Nanobody variants against an actinomycete acyl carrier protein

A phenylalanine on a helix lay at the heart of the binding site on the target, an acyl carrier protein from Actinomycetes. Around its ring spread a largely nonpolar surface, bordered by serines and acidic residues.

Target sequence: MTDAAASTATAVDRTKAVETIASALAEVLGHDLPDLTEDSRLFDQVGLDSSGVFELLMALEEAFSIELDTDNLEMSHFESVRTLADFLLGEMGA

Starting nanobody: EVQLLESGGGEVQPGGSLRLSCAASGFTAKFSLSSWYRQAPGKQREWVSTIVLDFVPDYAESVKGRFTISRDNAKNTLYLQMSSLRAEDTAVYYCAKRVYERVGGRYEDVDYWGQGTLVTVKP

Backbone model:
């Protein structure tokens, strides 16, 4: 398999992934996130915790109809909205 | 069948250390939320610590800096390393695991509990 396609996801695909992450974050945290950007840090700034990560991953699996490969998940994927979106796009094989 | 089995409890002097283990079996979910709770005699059960995956831990304020939660994915075993133990840490410690399972035609959060292991910190 050539992985070049995973790194070339279209701007529309990325925009949808970011919007979906934002919606899932707001639902998990129970409030709006009006200041959220791709550079927002999930733990420090957004306030995600362990149970929030669990809920977020379930919400994302359902929203995208995918099975995440949790063996490939690392702390770096949860640094920001951007890094999580990049991981999800890679998992979807775009 | 799904099972959680705690071990490692016992008596310890103040300032001492113990490591609790929770062996999980029968789970098929790829990820879960794993937690330790405790209950002293006559008290309500109290959350102690939670970890998701192997690298996102959280702690109750009363145990931060003294307890460390970890998980060994290869062994399906959850750990709680307790240090600087105090009399107020005396309790039955329970392992709990939340998974996402199909229930009645849709997916739901399902919680599983162990039977508990007693930790006694001498006065």
């Amino acid at each position: 398999m050539t992985d070049a396609a995973a790194s070339t996801a279209t701007a529309v695909d990325r925009t949808k992934a970011v919007e979906t992450i934002a919606s899932a974050l707001a639902e998990v945290l129970g409030h709006d996130l009006p200041d959220l950007t791709e550079d927002s840090r999930l733990f420090d700034q957004v306030g995600l915790d362990s149970s929030g990560v669990f809920e977020l991953l379930m919400a994302l699996e359902e929203a995208f109809s995918i099975e995440l490969d949790t063996d490939n998940l690392e702390m770096s994927h949860f640094e920001s909205v951007r890094t999580l979106a990049d991981f999800l796009l890679g998992e979807m094989g775009a | 069948e799904v099972q959680l089995l705690e071990s490692g409890g016992g008596e310890v002097q103040p300032g001492g250390s113990l490591r609790l283990s929770c062996a999980a079996s029968g789970f098929t979910a790829k990820f879960s939320l794993s937690s330790w709770y405790r209950q002293a005699p006559g008290k309500q059960r109290e959350w102690v610590s939670t970890i998701v995956l192997d690298f996102v831990p959280d702690y109750a304020e009363s145990v931060k800096g003294r307890f460390t939660i970890s998980r060994d994915n290869a062994k399906n075993t959850l750990y709680l390393q307790m240090s600087s133990l105090r009399a107020e840490d005396t309790a039955v410690y329970y392992c709990a695991k939340r998974v996402y399972e199909r229930v009645g035609g849709r997916y739901e959060d399902v919680d599983y509990w162990g039977q508990g292991t007693l930790v006694t910190v001498k006065p």

All structures and outcomes here were predicted by modelling and, however plausible, were not checked by experiment. Residues are numbered sequentially along each chain, not by an antibody scheme.

That phenylalanine, target F54, was surrounded by binder F31 and L33 from CDR1, V52 from CDR2 and R98 from CDR3. Binder L53 and F55 covered a neighbouring patch around target L73 and F78. Each variant was made from the best design so far, the incumbent, and compared with it.

1. F31H+D58N brought a large predicted loss. Binder F31 had rested against target F54, L57, M58, E61 and T70, while binder D58 had hydrogen-bonded to target S50. The variant could not be placed reliably, so its contacts were unknown. A polar histidine probably suited the mostly oily surroundings of position 31 poorly, although neither edit was tested alone.

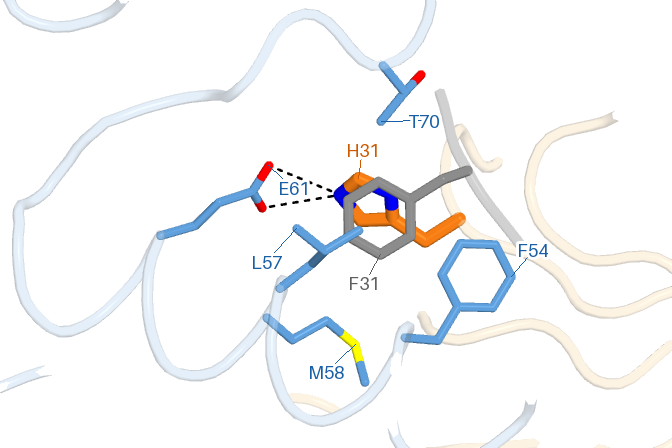
F31H beside target F54, L57, M58, E61 and T70, with the old side chain gray, the new one orange and the target's residues blue. The close-ups each come from a single predicted structure, whose polar contacts are dashed; some don't hold up in repeat predictions, and the text doesn't count them.

2. With L33M+F55Y, predicted binding was reduced. Binder L33 had touched target S51 and F54, and binder F55 had lain across target L73, E74, M75 and F78. No dependable arrangement emerged for the new complex. Methionine adds flexibility and tyrosine adds a hydroxyl that is costly to bury, so either could have been responsible.

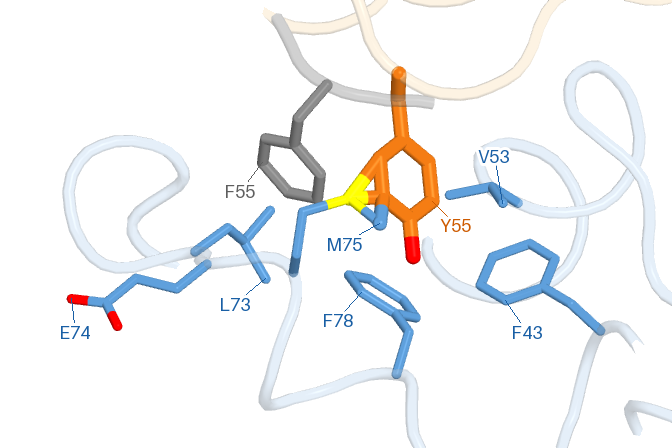
F55Y among target F43, V53, L73, E74, M75 and F78.

3. F55Y+R98Y sharply reduced predicted binding, and the binding geometry was again uncertain. Binder R98 had leaned on target F54, and a rigid ring may have been unable to follow the path of arginine's long, flexible chain. This pair fared worse than the previous one, hinting that R98Y carried a cost of its own.

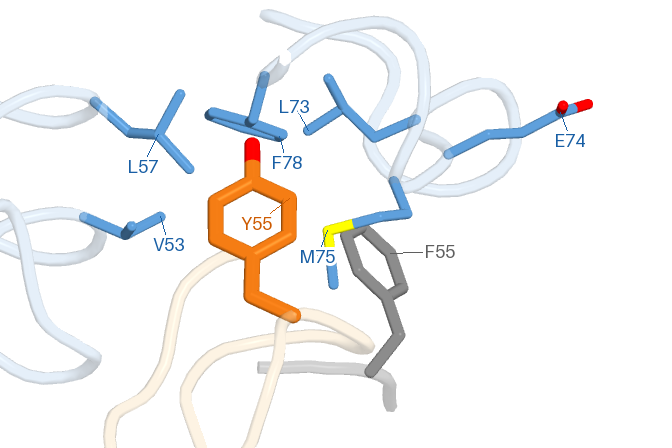
F55Y, with the variant laid onto the incumbent's pose, near target V53, L57, L73, E74, M75 and F78.

4. F55H on its own gave a predicted loss. The histidine's contacts could not be established, but the single edit showed that binder position 55 mattered. Target L73, M75 and F78 offered a greasy surface, which presumably favored phenylalanine over a smaller ring whose nitrogens need water or hydrogen-bond partners.

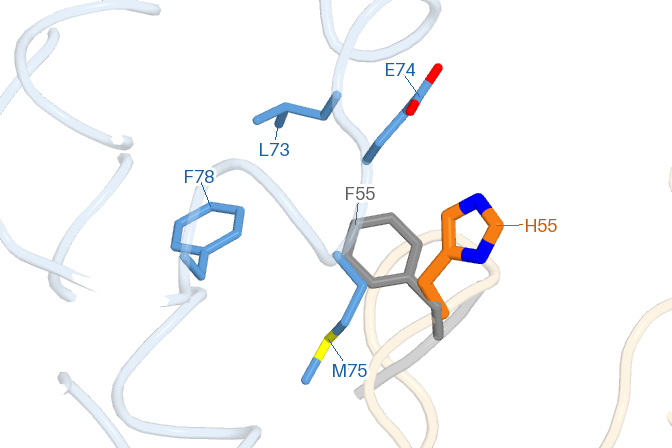
F55H with target L73, E74, M75 and F78.

5. For V52I+Y100F, predicted binding was reduced, with no trustworthy placement on the target. Binder V52 had fitted against target S50, V53 and F54, where an extra methyl group may have crowded the helix. Binder Y100, which had touched target M58, lost its hydroxyl at the same time, so the effects could not be separated.

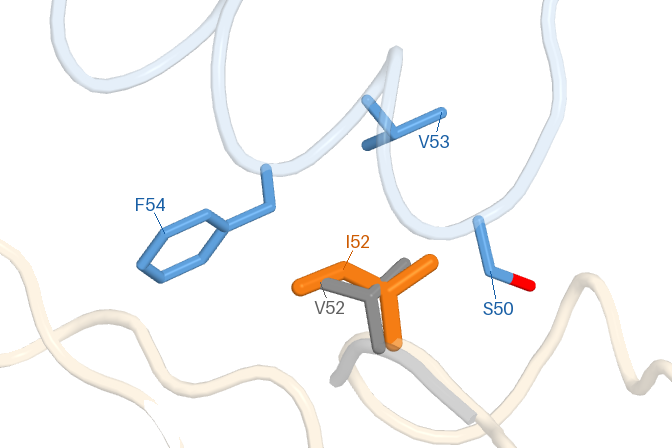
V52I next to target S50, V53 and F54.

6. V99M left predicted binding essentially unchanged, and the starting design remained the incumbent. Binder V99 had only grazed target F54, and methionine found no lasting contact. A longer hydrophobic side chain apparently offered little at a position so marginal to the interface.

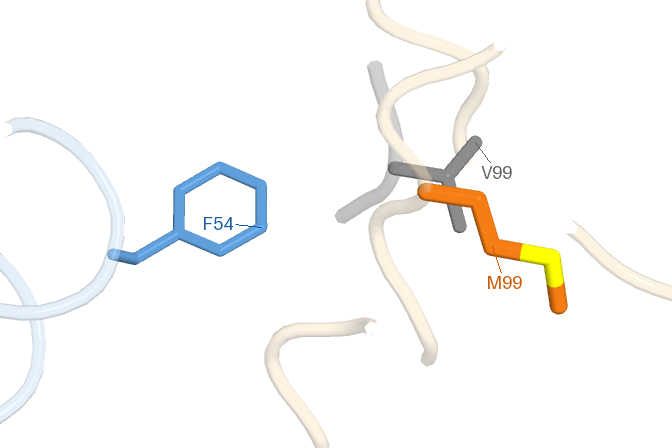
V99M and target F54.

7. S32R+L53F produced a large predicted loss. Binder S32 had merely brushed target F54, whereas binder L53 had nestled among target L57, T70, L73 and F78. The variant had no well-defined bound position. Phenylalanine may have been too bulky for the leucine's niche, though a long, charged arginine could also have disturbed CDR1.

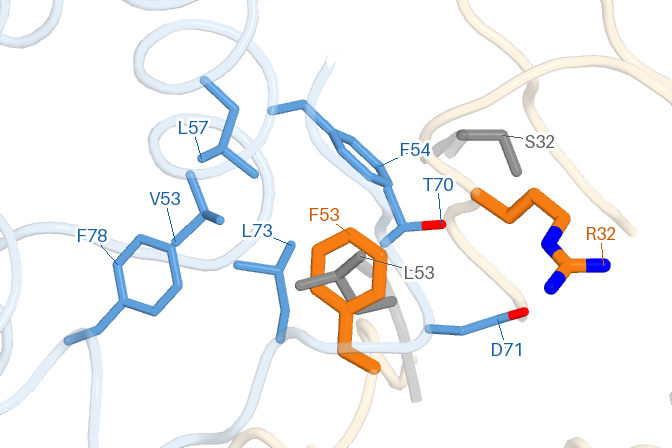
L53F and S32R with target V53, F54, L57, T70, D71, L73 and F78.

8. After D58Y, predicted binding was about the same, and the edit was not kept. Binder D58 had hydrogen-bonded to target S50 while sitting near the like charge of target D49. Tyrosine removed that repulsion and bonded to the backbone of target L48 and D49, but binder V56 lost its hold on target S50, as binder L33 did on target S51. Gains and losses appeared to cancel.

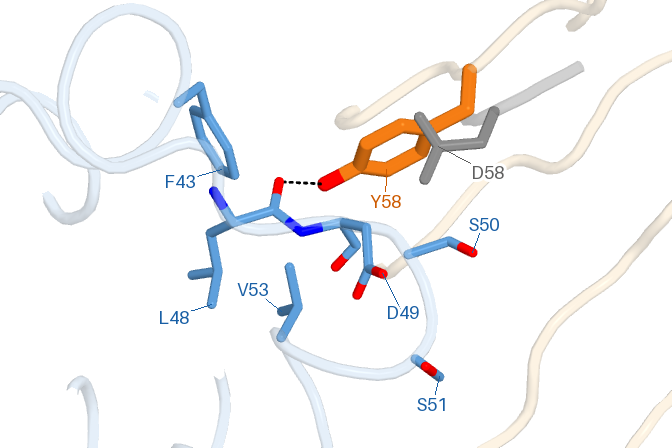
D58Y beside target F43, L48, D49, S50, S51 and V53.

9. Y100R+R102P gave a predicted gain and became the incumbent. Binder R100 touched target M58 as the tyrosine had, position 102 made no persistent contact before or after, and binder V56 lost a backbone hydrogen bond to target S50. The contacts therefore did not explain the gain. Arginine may have suited the acidic neighbourhood, or proline may have stiffened CDR3 in a useful shape.

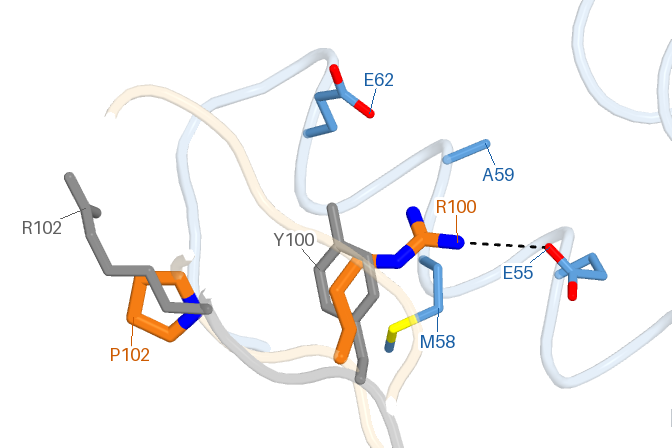
Y100R and R102P with target E55, M58, A59 and E62.

10. With F31Q+L33V, predicted binding was greatly reduced, and the complex could not be modelled with confidence. Both original binder residues had pressed on target F54, with F31 also reaching target L57, M58 and T70. Making one polar and shortening the other probably stripped nonpolar cover from the centre of the site.

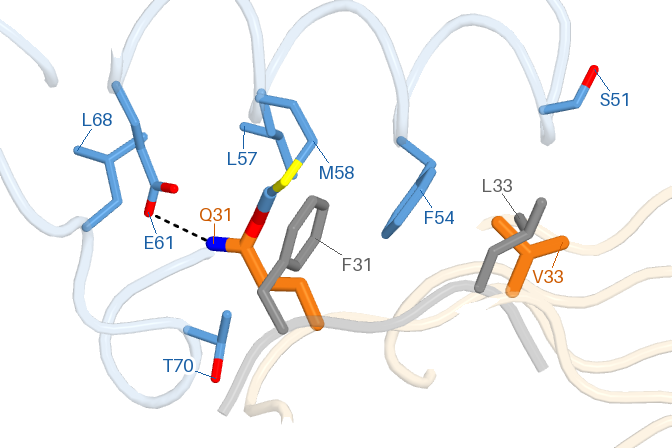
F31Q and L33V near target S51, F54, L57, M58, E61, L68 and T70.

11. R100L led to a predicted loss. Leucine kept the contact with target M58, so nonpolar contact alone seemed insufficient here. The edit removed a positive charge from beside an acidic stretch of the target helix. Farther away, binder D58 lost its hydrogen bonds to target S50, suggesting that the nanobody sat differently.

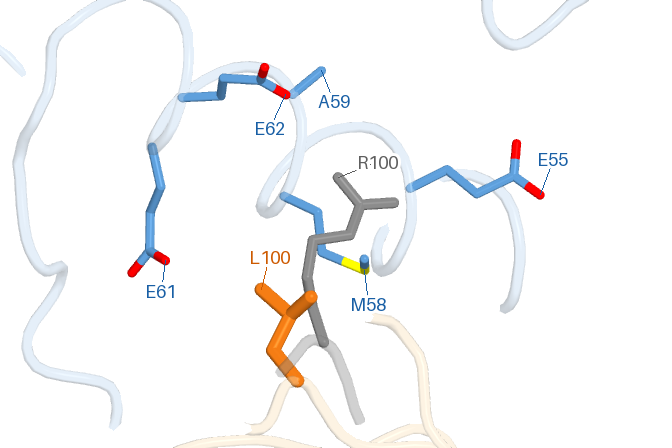
R100L alongside target E55, M58, A59, E61 and E62.

12. D109Y improved predicted binding and was carried forward. Binder D109 had been close to target E55, one negative charge beside another, whereas tyrosine settled against target F54. The edit probably helped both by removing repulsion and by covering more of the central ring. Binder K30 and F31 also picked up contacts with target L68.

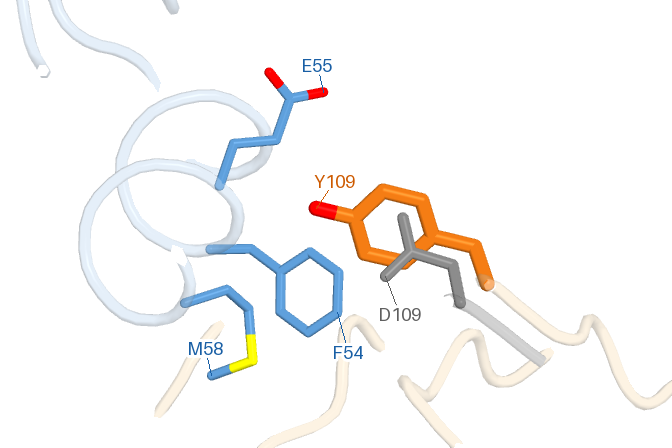
D109Y with target F54, E55 and M58.

13. F31I yielded a predicted gain and joined the incumbent. Isoleucine retained the contacts with target F54, L57, M58, L68 and T70 but dropped the one with E61. Binder Y109 now reached target M58, although binder K30 lost its hydrogen bond to the backbone of target L68. A compact, branched side chain may have let the neighbouring loops fit the helix more closely.

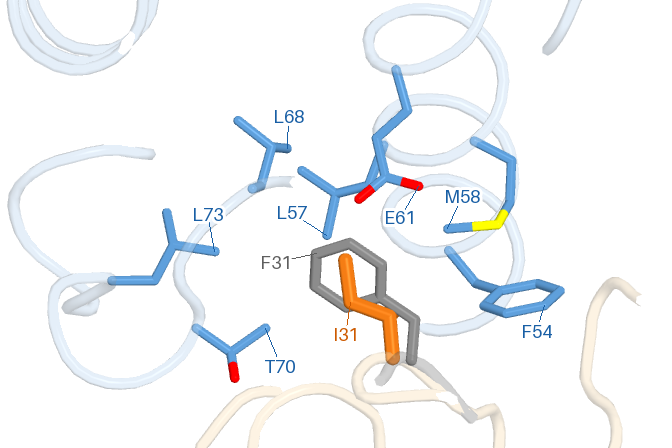
F31I among target F54, L57, M58, E61, L68, T70 and L73.

14. I31Y+V52F caused a large predicted loss. Binder Y31 hydrogen-bonded to target E61 but gave up L57, M58 and L68. Binder F52 extended to target L57, while the adjacent binder L53 came away from target L57, T70 and F78. The larger rings seemed to make their new contacts at the expense of better existing ones.

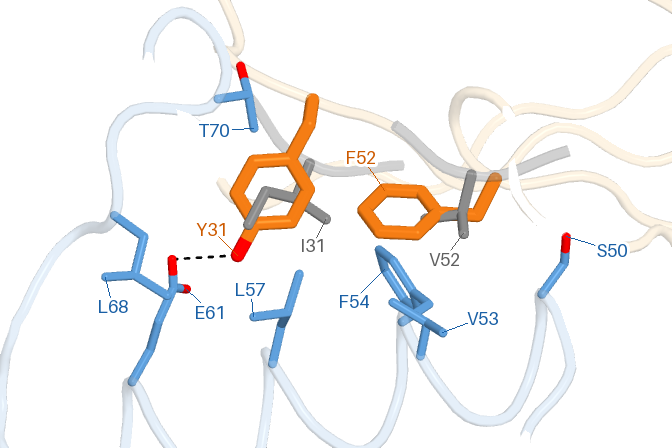
I31Y and V52F with target S50, V53, F54, L57, E61, L68 and T70.

15. Under L53V+Y109L, predicted binding was reduced. Binder V53 kept only target T70, losing L57, L73 and F78, and binder L109 held target F54 but not M58. Binder D58 also lost its hydrogen bonds to target S50. A new salt bridge from binder R100 to target E61 apparently could not make up for the smaller side chains.

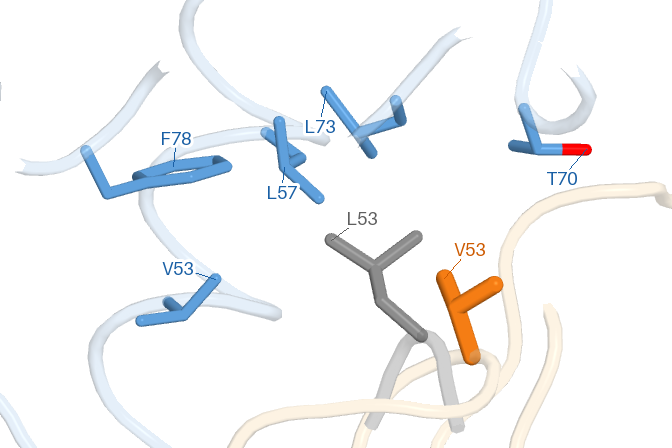
L53V near target V53, L57, T70, L73 and F78.

16. I31S resulted in a predicted loss. Where isoleucine had fitted closely, serine only skimmed target F54, M58, E61 and T70. Binder K30 gained a salt bridge to target D69 and a backbone hydrogen bond to target T70, but these polar links at the rim seemed a poor exchange for buried hydrophobic surface.

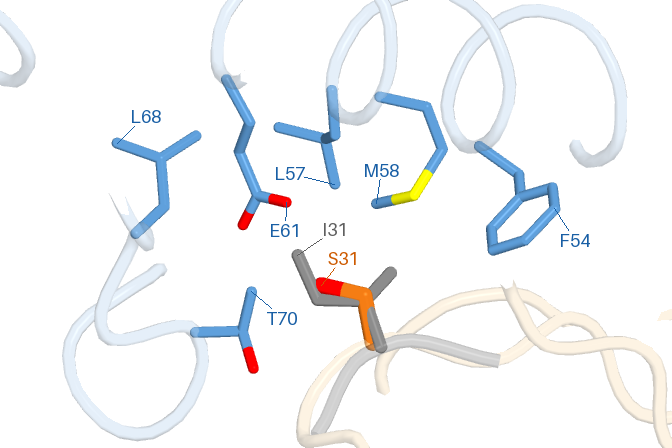
I31S beside target F54, L57, M58, E61, L68 and T70.

17. I51P strongly reduced predicted binding. Binder I51 had made only glancing contact with target S50, and proline made none that lasted, so the effect was probably indirect. Proline restricts the backbone and lacks an amide hydrogen, which could have distorted the start of CDR2. Consistent with this, binder L53 slipped off target L57 and T70.

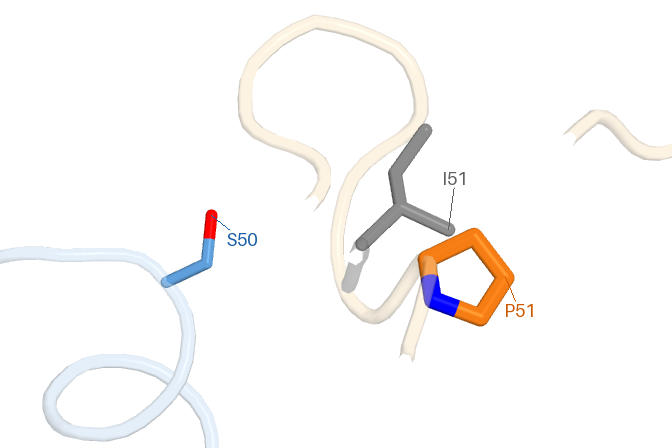
I51P and target S50.

18. L33T+R100L came with a large predicted loss. Binder T33 kept target F54 but no longer reached S50 or S51. Binder L100 stayed on target M58 without the salt bridge that arginine made to target E62 in this incumbent, and binder L53 lost target L57 and F78. R100L alone had cost less in an earlier background, so L33T probably added to the damage.

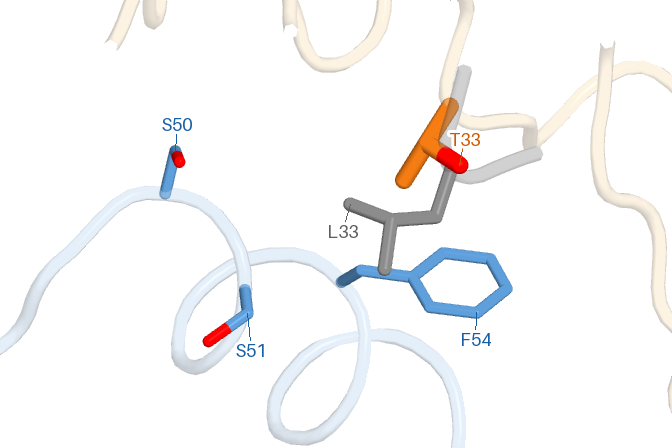
L33T next to target S50, S51 and F54.

19. With P57K+R100Y, predicted binding was improved, and both edits were kept. The restored binder Y100 lay against target M58 and replaced arginine's salt bridge to target E62 with a hydrogen bond, while binder K30 gained contact with target E67. Binder position 57 had no stable contact as either residue. Lysine might have relaxed the backbone or complemented the target's negative charge, but neither edit could be credited alone.

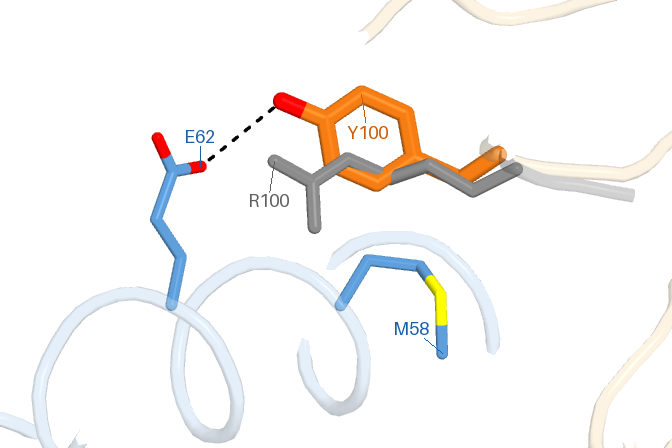
R100Y with target M58 and E62.

The best design overall was variant 19, with predicted binding greatly improved over the start. It carried F31I+P57K+R102P+D109Y, position 100 having returned to tyrosine.

Final nanobody: EVQLLESGGGEVQPGGSLRLSCAASGFTAKISLSSWYRQAPGKQREWVSTIVLDFVKDYAESVKGRFTISRDNAKNTLYLQMSSLRAEDTAVYYCAKRVYEPVGGRYEYVDYWGQGTLVTVKP

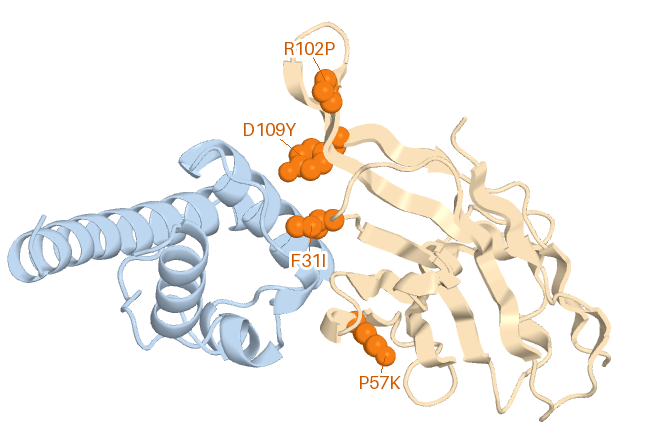
The whole final complex, with the target pale blue, the binder pale orange and the side chains that differ from the start as orange spheres.

The predictions favored a binder that enclosed target F54 and its neighbours L57 and M58 with closely fitting nonpolar groups. At binder position 31, isoleucine did better than phenylalanine, and every variant with a polar group there did worse. Binder L33, V52 and R98 lined the same site, joined by a tyrosine at 109 in place of an acid near target E55. On the patch around target L73 and F78, the favored binder residues were leucine at 53 and phenylalanine at 55. Variants that resized 52 or 53 all lost ground, though each carried a second edit.

At the edges, the predictions favored side chains with polar ends. Arginine or tyrosine at binder position 100 could both touch target M58 and bond to E62, while aspartate and tyrosine at binder position 58 served about equally near target D49 and S50. Binder K57 and P102 were retained without their separate worth being shown. The predictions argued against proline at binder position 51, against polar groups on the hydrophobic patches, and against trading a snug nonpolar fit for an extra hydrogen bond or salt bridge.